# Reading a Minibinder Interface Through Its Side Chains

Our target is a polymerase beta nucleotidyltransferase domain-containing protein from the TACK group.

Target sequence: MGGLVELARSACEELVRRLGDRVAAVALFGSVARGEHSERSDFDFLVVVRDFRDRDRRFKIYDALYSVLRRDITLIDVDEDSIFREDLVVTPLLLNIAWDGIVLYDPSGRLTRLFERIRRAVQGRLQRYRTRDGKYGWKPVKGDLGPIEVDTELDT

Starting minibinder: GQIFEIPFDEDDEEELQVYQLALGISAFQARDEDGDFFILLFVYDEDGEVQVWLFLLIGFKKGTVTITVEIDDDGNVTISVTVVKEDDQ

Predicted complex (target, then binder):
């Protein structure tokens, strides 16, 4: 149980205290969430916001987290309507967040459910690999979705 | 670019459908354990490795997914998606 995860929980609590209902959900991701961190690792947060269109939104979120962490933060702040939409394209970034992420605040349960949907969909179908620059990529599990030859009729 | 239309309907009994959409382009449509649909689409390069992929979650019960795959003269691949719900009414 890493002390950095508990520090991230404390930062999340301060964020929610300051911003209230404008915070819909929070997750920690990246190397701290994976337990792969070093002393120089950023804290990586996904912050889902509600009705929060202020020009200084990003600064307000960052400042609240930084007041506790006193370290570099990578912040992904998204509107709840963007991430909880019915037809959601799951980017490689969101897939990595869902795979590694620790949900810190989620009173509606929607973020937890989204991450579970993503993980179930890819389990046994995609495999994760480490890229040359130290990031994570995804490719189909061989034998299931390996190279596809055109030998079938197109679906129209 | 190529345009593919993939219908989905919760009343279909198939839990999994695999589509060979074109040479080097395939899609996988399935339901998760909660009955929600998703699509994985893959574009393969000449070596048979995945060049680009799309992962789409669907939160409604019947409709059509339109996927446009554009491959330019340099071999760059762009995927775009439009989803149309069907009303039951």
């Amino acid at each position: 149980m890493g002390g950095l995860v508990e520090l991230a929980r404390s930062a999340c609590e301060e964020l929610v205290r300051r911003l209230g209902d404008r915070v819909a959900a929070v997750a920690l991701f990246g190397s701290v969430a994976r337990g792969e961190h070093s002393e120089r690792s950023d804290f990586d947060f996904l912050v889902v916001v509600r009705d929060f269109r202020d020009r200084d939104r990003r600064f307000k979120i960052y400042d609240a987290l930084y007041s506790v962490l006193r370290r570099d933060i990578t912040l992904i702040d998204v509107d709840e309507d963007s991430i909880f939409r019915e037809d959601l394209v799951v980017t490689p970034l969101l897939l990595n967040i869902a795979w590694d992420g620790i949900v810190l605040y989620d009173p509606s349960g929607r973020l937890t459910r989204l991450f579970e949907r993503i993980r179930r969909a890819v389990q046994g179908r995609l495999q994760r690999y480490r890229t040359r620059d130290g990031k994570y990529g995804w490719k189909p599990v061989k034998g299931d979705l390996g190279p596809i030859e055109v030998d079938t009729e197109l679906d129209t | 670019g190529q345009i593919f239309e993939i219908p989905f309907d919760e009343d279909d009994e198939e839990e999994l459908q695999v589509y060979q959409l074109a040479l080097g382009i395939s899609a996988f449509q399935a339901r998760d354990e909660d009955g929600d649909f998703f699509i994985l689409l893959f574009v393969y390069d000449e070596d048979g490795e995945v060049q680009v992929w799309l992962f789409l979650l669907i939160g409604f019960k019947k409709g059509t997914v339109t996927i446009t795959v554009e491959i330019d003269d340099d071999g760059n691949v762009t995927i775009s998606v439009t989803v149309v719900k069907e009303d039951d009414q």

Every structure and every change in binding here is a computational prediction, unconfirmed by measurement.

## The central strands

We begin with Glu5→Asp, Phe38→Tyr and Leu54→Lys, which are predicted to render the binder far less potent than the start, our working design. Originally, Phe38 on strand 4 rests against target Ala121 and Arg125, Leu54 on strand 5 meets target Val89, and Glu5 has no lasting contact. The mutant cannot be placed reliably. Polar groups may suit those packing sites poorly, but we cannot separate the swaps.

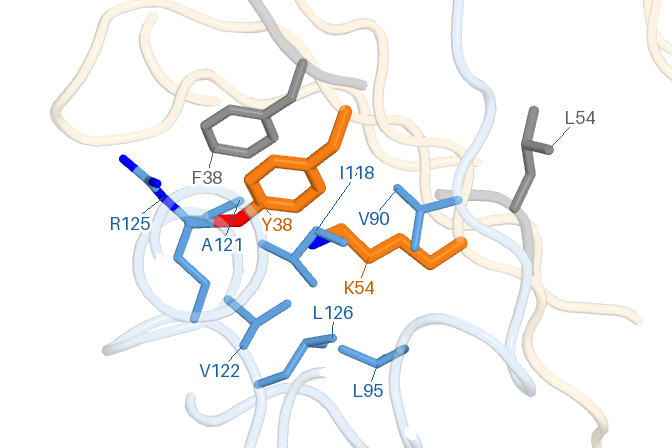
Leu54→Lys and Phe38→Tyr, old side chains gray and new ones orange, with target residues including Val90, Ala121 and Arg125 in blue. Only one of the repeated predictions is pictured each time, with dashes for its possible hydrogen bonds; only those that persist from model to model count as bonds in the text.

Introduced into the binder, Asp36→Trp, Leu40→Gln and Gly48→Leu give a lower predicted affinity. On strand 4, Asp36 forms a salt bridge with target Arg117, which tryptophan only grazes. Leu40 lies against target Arg125, whereas glutamine just brushes target Leu126. Position 48 stays out of contact. The binder shifts and sheds other packing, so both lost charge and lost hydrophobic surface may matter.

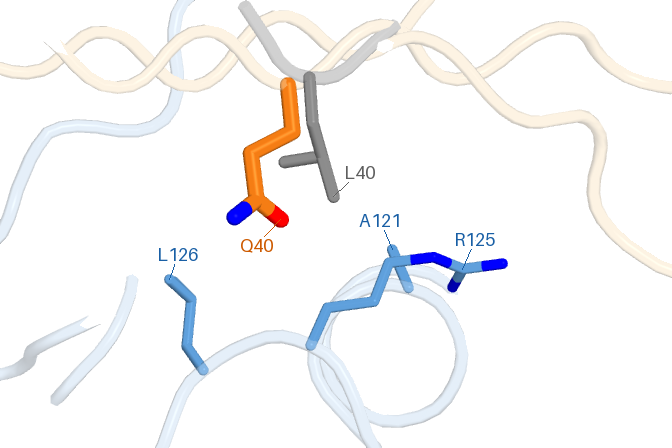
Leu40→Gln beside target Ala121, Arg125 and Leu126.

Introducing Asp32→Glu, Phe42→Ile and Phe55→Tyr is expected to lower binding sharply. Asp32 pairs with target Arg117, Phe42 covers target Leu126, Pro140 and Leu145, and Phe55 sits among target Val90, Ile118, Ala121 and Val122. With no dependable model of the mutant complex, we can only suspect lost coverage at 42 or a buried hydroxyl at 55.

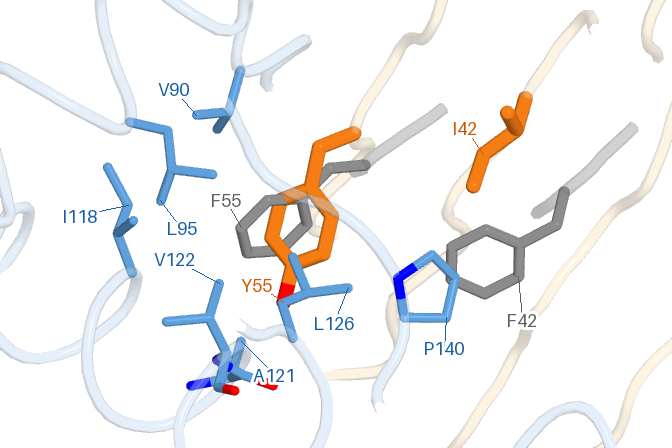
Phe55→Tyr and Phe42→Ile with target Val90, Ile118, Leu126 and Pro140.

The computed effect of Phe28→Asn, Leu54→Ala and Phe55→Lys is a large drop in target engagement. The old side chains touch target Arg125, Val89 and the Val90 pocket, respectively, while the mutant finds no convincing placement. Putting lysine's charge into a greasy pocket is one plausible cost.

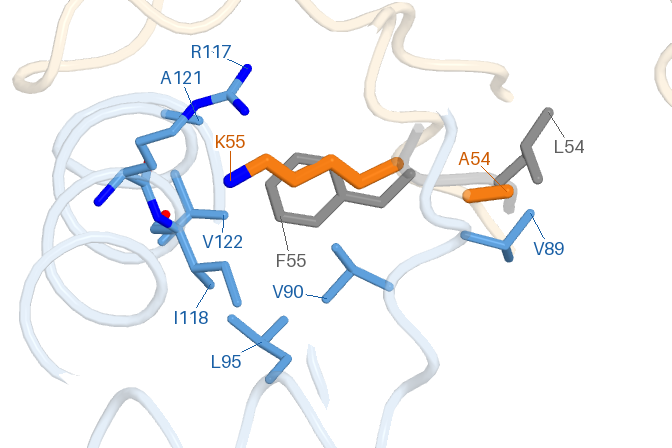
Phe55→Lys and Leu54→Ala, overlaid on the earlier pose, with target Val89, Val90 and Ile118.

If Phe28→Leu is introduced alone, predicted binding improves greatly. On strand 3, the ring leans on target Arg125, while leucine only skims target Arg125 and Leu145. Now look at strand 5 as the binder resettles. Leu54 takes over from Phe55, making the backbone hydrogen bond to target Val90 and filling the pocket beside it. Val50 gains target Lys139, Val52 gains target Trp138, and on strand 4 Leu40 gains target Leu126. The smaller residue probably lets the whole sheet seat better. This mutant becomes the working design.

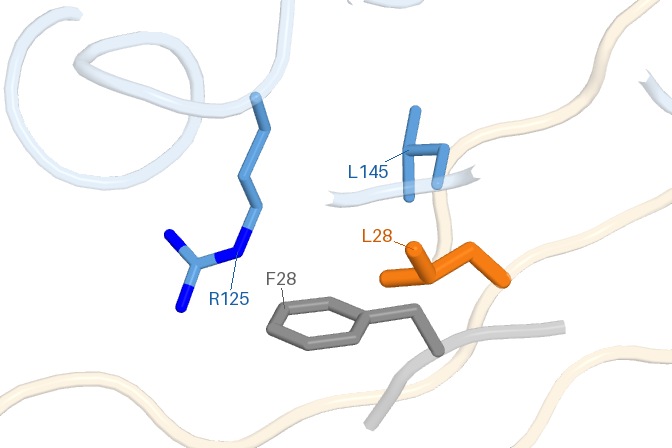
Phe28→Leu with target Arg125 and Leu145.

## The sheet face and its flanks

The Ser26→Met, Asp36→Asn and Phe38→Lys mutant shows far poorer predicted binding. Ser26 has no regular partner, but Asp36 pairs with target Arg117, and Phe38 covers target Ala121 and Arg125. No trustworthy complex emerges. Removing an acid and adding a lysine plausibly clashes with this arginine-rich surface.

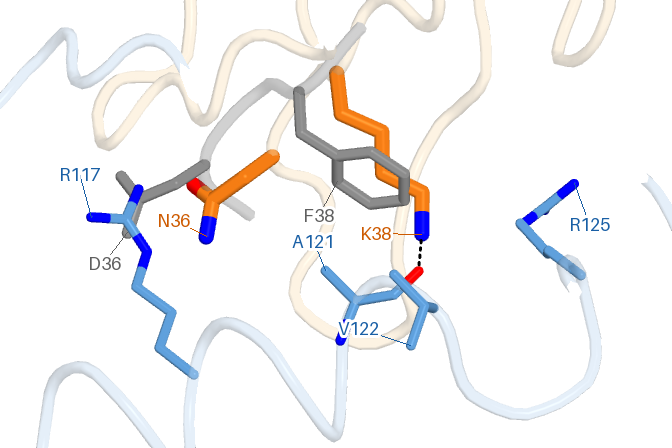
Phe38→Lys and Asp36→Asn with target Arg117, Ala121 and Arg125.

Tyr19→Val, Ala30→Glu and Leu40→Asp may, by prediction, render the binder much less potent. Tyr19 and Ala30 only brush target Leu154 and Arg125, respectively, whereas Leu40 nestles against target Arg125 and Leu126. The mutant's placement is uncertain. Acids near an arginine look attractive, but position 40 probably needs hydrocarbon to meet the arginine's stem and the neighboring leucine.

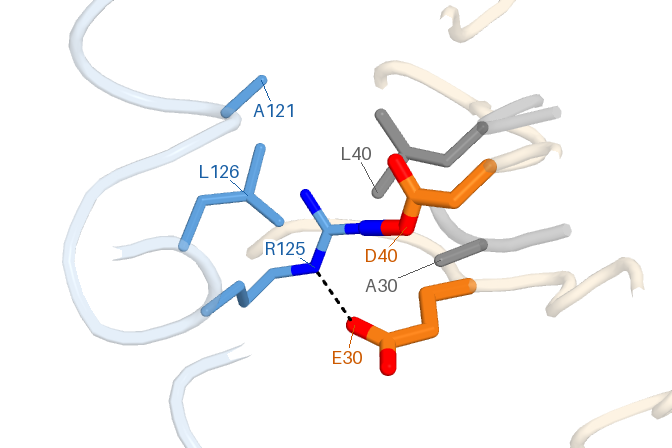
Leu40→Asp and Ala30→Glu with target Ala121, Arg125 and Leu126.

On strand 2, Gln20→Val gives a reduced modelled affinity. Glutamine reaches target Leu154, while the shorter valine holds on to nothing. The binder moves, Val52 leaves target Trp138, and the backbone bond to target Val90 reverts from Leu54 to Phe55. That return toward the starting arrangement may explain the loss.

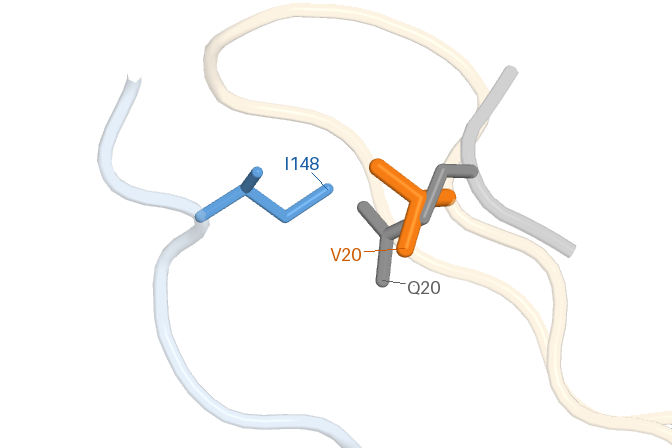
Gln20→Val near target Ile148, with the old binder overlaid on the new pose.

Introducing Asp32→Leu on strand 3 is predicted to lower binding. We trade a salt bridge with target Arg117 for packing against target Arg120 and Ala121, and the binder shifts. Apparently the added contact does not repay the lost charge pair.

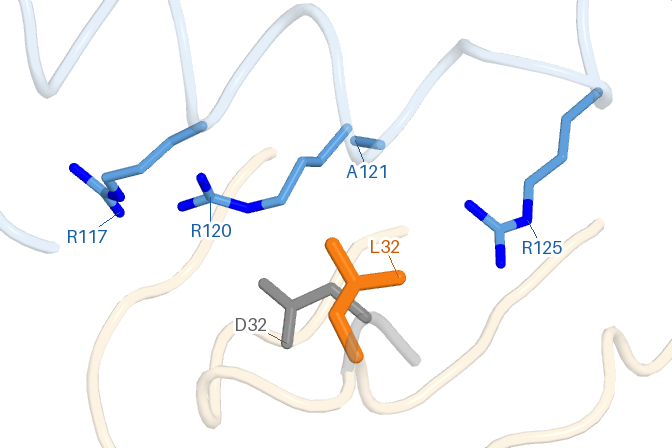
Asp32→Leu with target Arg117, Arg120 and Ala121.

With Gln20→Leu, Val52→Leu and Leu54→Met, computed engagement falls far below the working design's. Position 20 exchanges target Leu154 for glancing contact with target Glu149 and Val150. Leu52 keeps valine's partners and adds a backbone bond to target Trp138. Met54, however, leaves the pocket for target Val89, and Phe55 reclaims target Val90. Again a slipped strand 5 is a possible cause, though we cannot say which swap moves it.

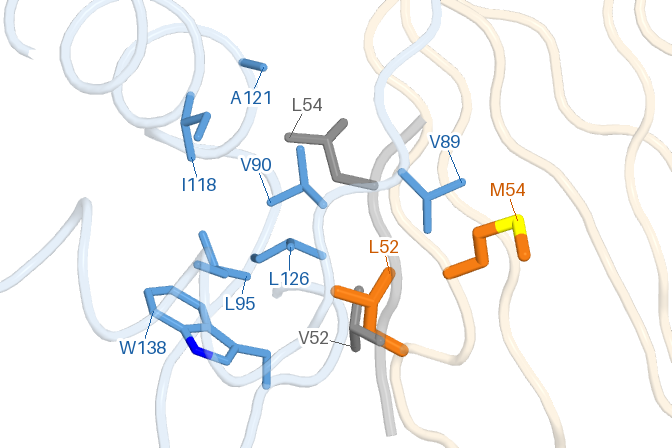
Val52→Leu and Leu54→Met with target Val89, Val90, Leu126 and Trp138.

If we introduce Gln20→Tyr, binding is expected to weaken. In place of target Leu154, tyrosine meets target Ile148 and Val150 and hydrogen-bonds to the backbone of target Asp144. The shifted binder gains other contacts too, but Leu40, Val50 and Val52 lose target Leu126, Lys139 and Trp138, respectively. Those losses seem to outweigh the gains.

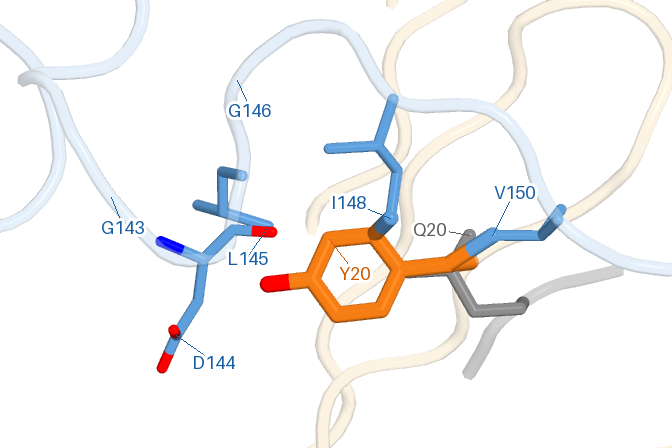
Gln20→Tyr with target Asp144, Ile148 and Val150, the old binder overlaid on the new pose.

The Gln17→Glu, Ala22→Asp and Glu33→Asp mutant shows much poorer computed binding. Positions 17 and 22, on strand 2, have no stable contact before or after, and loop residue 33 loses only a faint touch on target Arg120. The binder shifts, with Leu56 leaving target Val90 and Val83 gaining target Asp87. These contacts do not explain so large a drop.

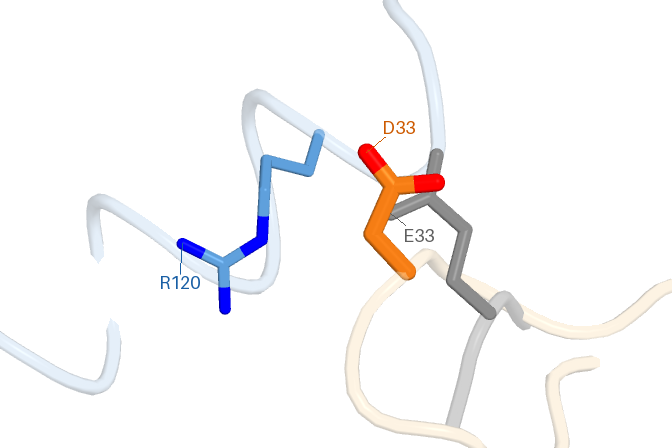
Glu33→Asp with target Arg120.

Gln20→Lys is predicted to make the binder less potent. Lysine gives up target Leu154 and hydrogen-bonds to the backbone of target Asp144 and Gly146. Packing grows around target Leu145, but Leu54 loses its bond to target Val90. Notice that valine, tyrosine and lysine at 20 each pull Val52 off target Trp138, suggesting that glutamine helps preserve how the sheet sits.

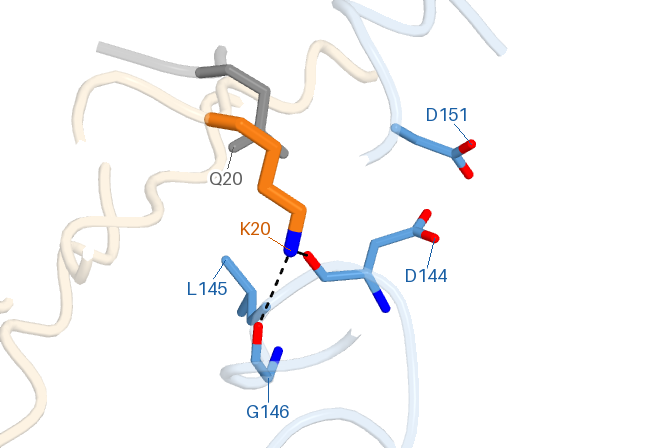
Gln20→Lys with target Asp144, Leu145 and Gly146, the old binder overlaid on the new pose.

## The pairing strand and its neighbors

Together, Ala22→Arg, Glu33→Tyr and Val52→Glu give a severely compromised predicted affinity. Ala22 and Glu33 make little or no contact, but Val52 tucks against target Leu126 and Trp138. The mutant has no reliable bound arrangement, perhaps because a carboxylate is costly to bury there.

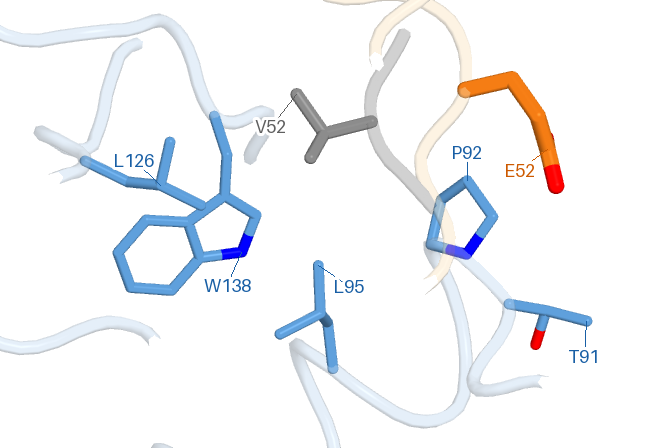
Val52→Glu, overlaid on the earlier pose, with target Leu95, Leu126 and Trp138.

Introducing Gln51→Tyr, Trp53→Tyr and Leu54→Tyr is expected to cut binding steeply. Position 51 moves its light touch from target Pro92 to target Trp138, and position 53 loses target Thr91 and Pro92. Tyr54 lies on target Val89, outside the pocket and without leucine's backbone bond. Contacts from Asp32, Leu40 and Phe42 go too. Tyrosine may be too bulky or polar for that pocket, though no swap is isolated.

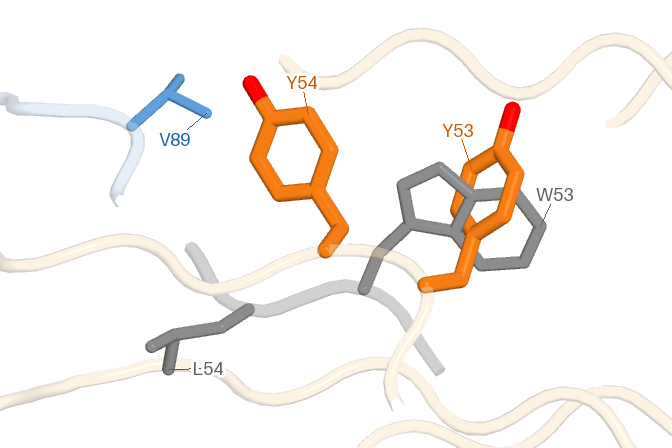
Leu54→Tyr and Trp53→Tyr with target Val89, the old binder overlaid on the new pose.

The predicted effect of Leu16→Glu, Trp53→Phe and Phe55→Ile is improved engagement. Loop position 16, previously without a steady partner, forms a salt bridge with target Arg125. Phe53 keeps tryptophan's hold on target Thr91 and Pro92. Ile55 only grazes target Leu88 and Val89, where phenylalanine rests firmly on the latter. Elsewhere, Ser26 bonds to the backbone of target Leu145, and Tyr44 gains target Gly146 and Pro147. The salt bridge is an appealing explanation, but the credit belongs to the set, and all three swaps enter the working design.

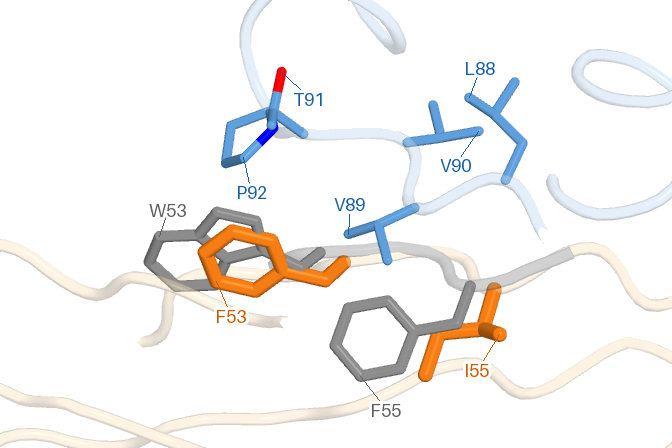
Trp53→Phe and Phe55→Ile along target Leu88 to Pro92.

If Asp36→Asn, Leu40→Phe and Glu46→Asp are introduced, predicted binding stays about the same. Asn36 loses the salt bridge to target Arg117, and Gln20 leaves target Ile148. Phe40 keeps leucine's partners and adds target Ala121 and Val122, while loop position 46 stays uninvolved. Gains and losses may cancel, and the working design stands.

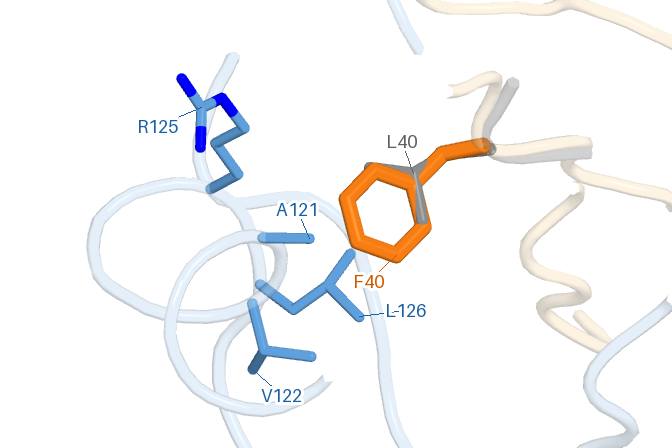
Leu40→Phe with target Ala121, Val122, Arg125 and Leu126.

## The whole interface

The best design carries Leu16→Glu, Phe28→Leu, Trp53→Phe and Phe55→Ile. Its interface is modelled with confidence, and its predicted binding is far better than the start's.

Final sequence: GQIFEIPFDEDDEEEEQVYQLALGISALQARDEDGDFFILLFVYDEDGEVQVFLILLIGFKKGTVTITVEIDDDGNVTISVTVVKEDDQ

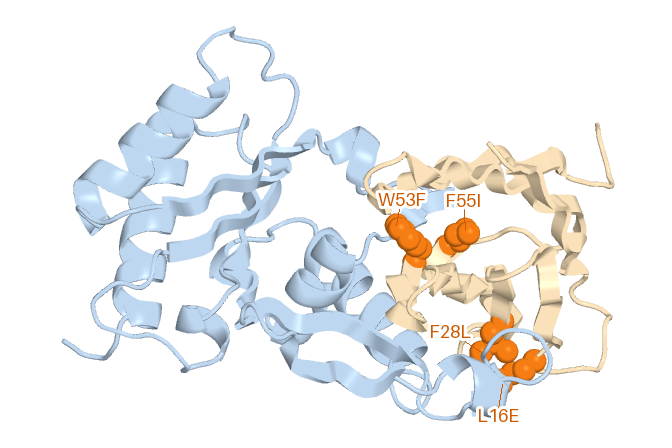
The whole final complex, target pale blue and binder pale orange, with side chains that differ from the start as orange spheres.

So what does this target want? The predictions favor a binder strand paired with the target's backbone, Leu54 to target Val90 and Leu56 to target Leu88. Leu54 fills the hydrophobic pocket by target Ile118 and Ala121, compact Val52 meets target Trp138, and Phe53 covers target Thr91 and Pro92.

Alongside, they favor hydrophobic side chains at binder positions 38, 40 and 42, leucine over phenylalanine at 28, and glutamine at 20. Acids suit the rim, where Glu16, Glu33 and Asp36 pair with target Arg125, Arg120 and Arg117, and aspartate fares better than leucine at 32.

They disfavor charge at binder positions 38, 40, 52 and 54, although that evidence comes from combined swaps. They also caution against gaining a contact at the edge if it unseats the central strands.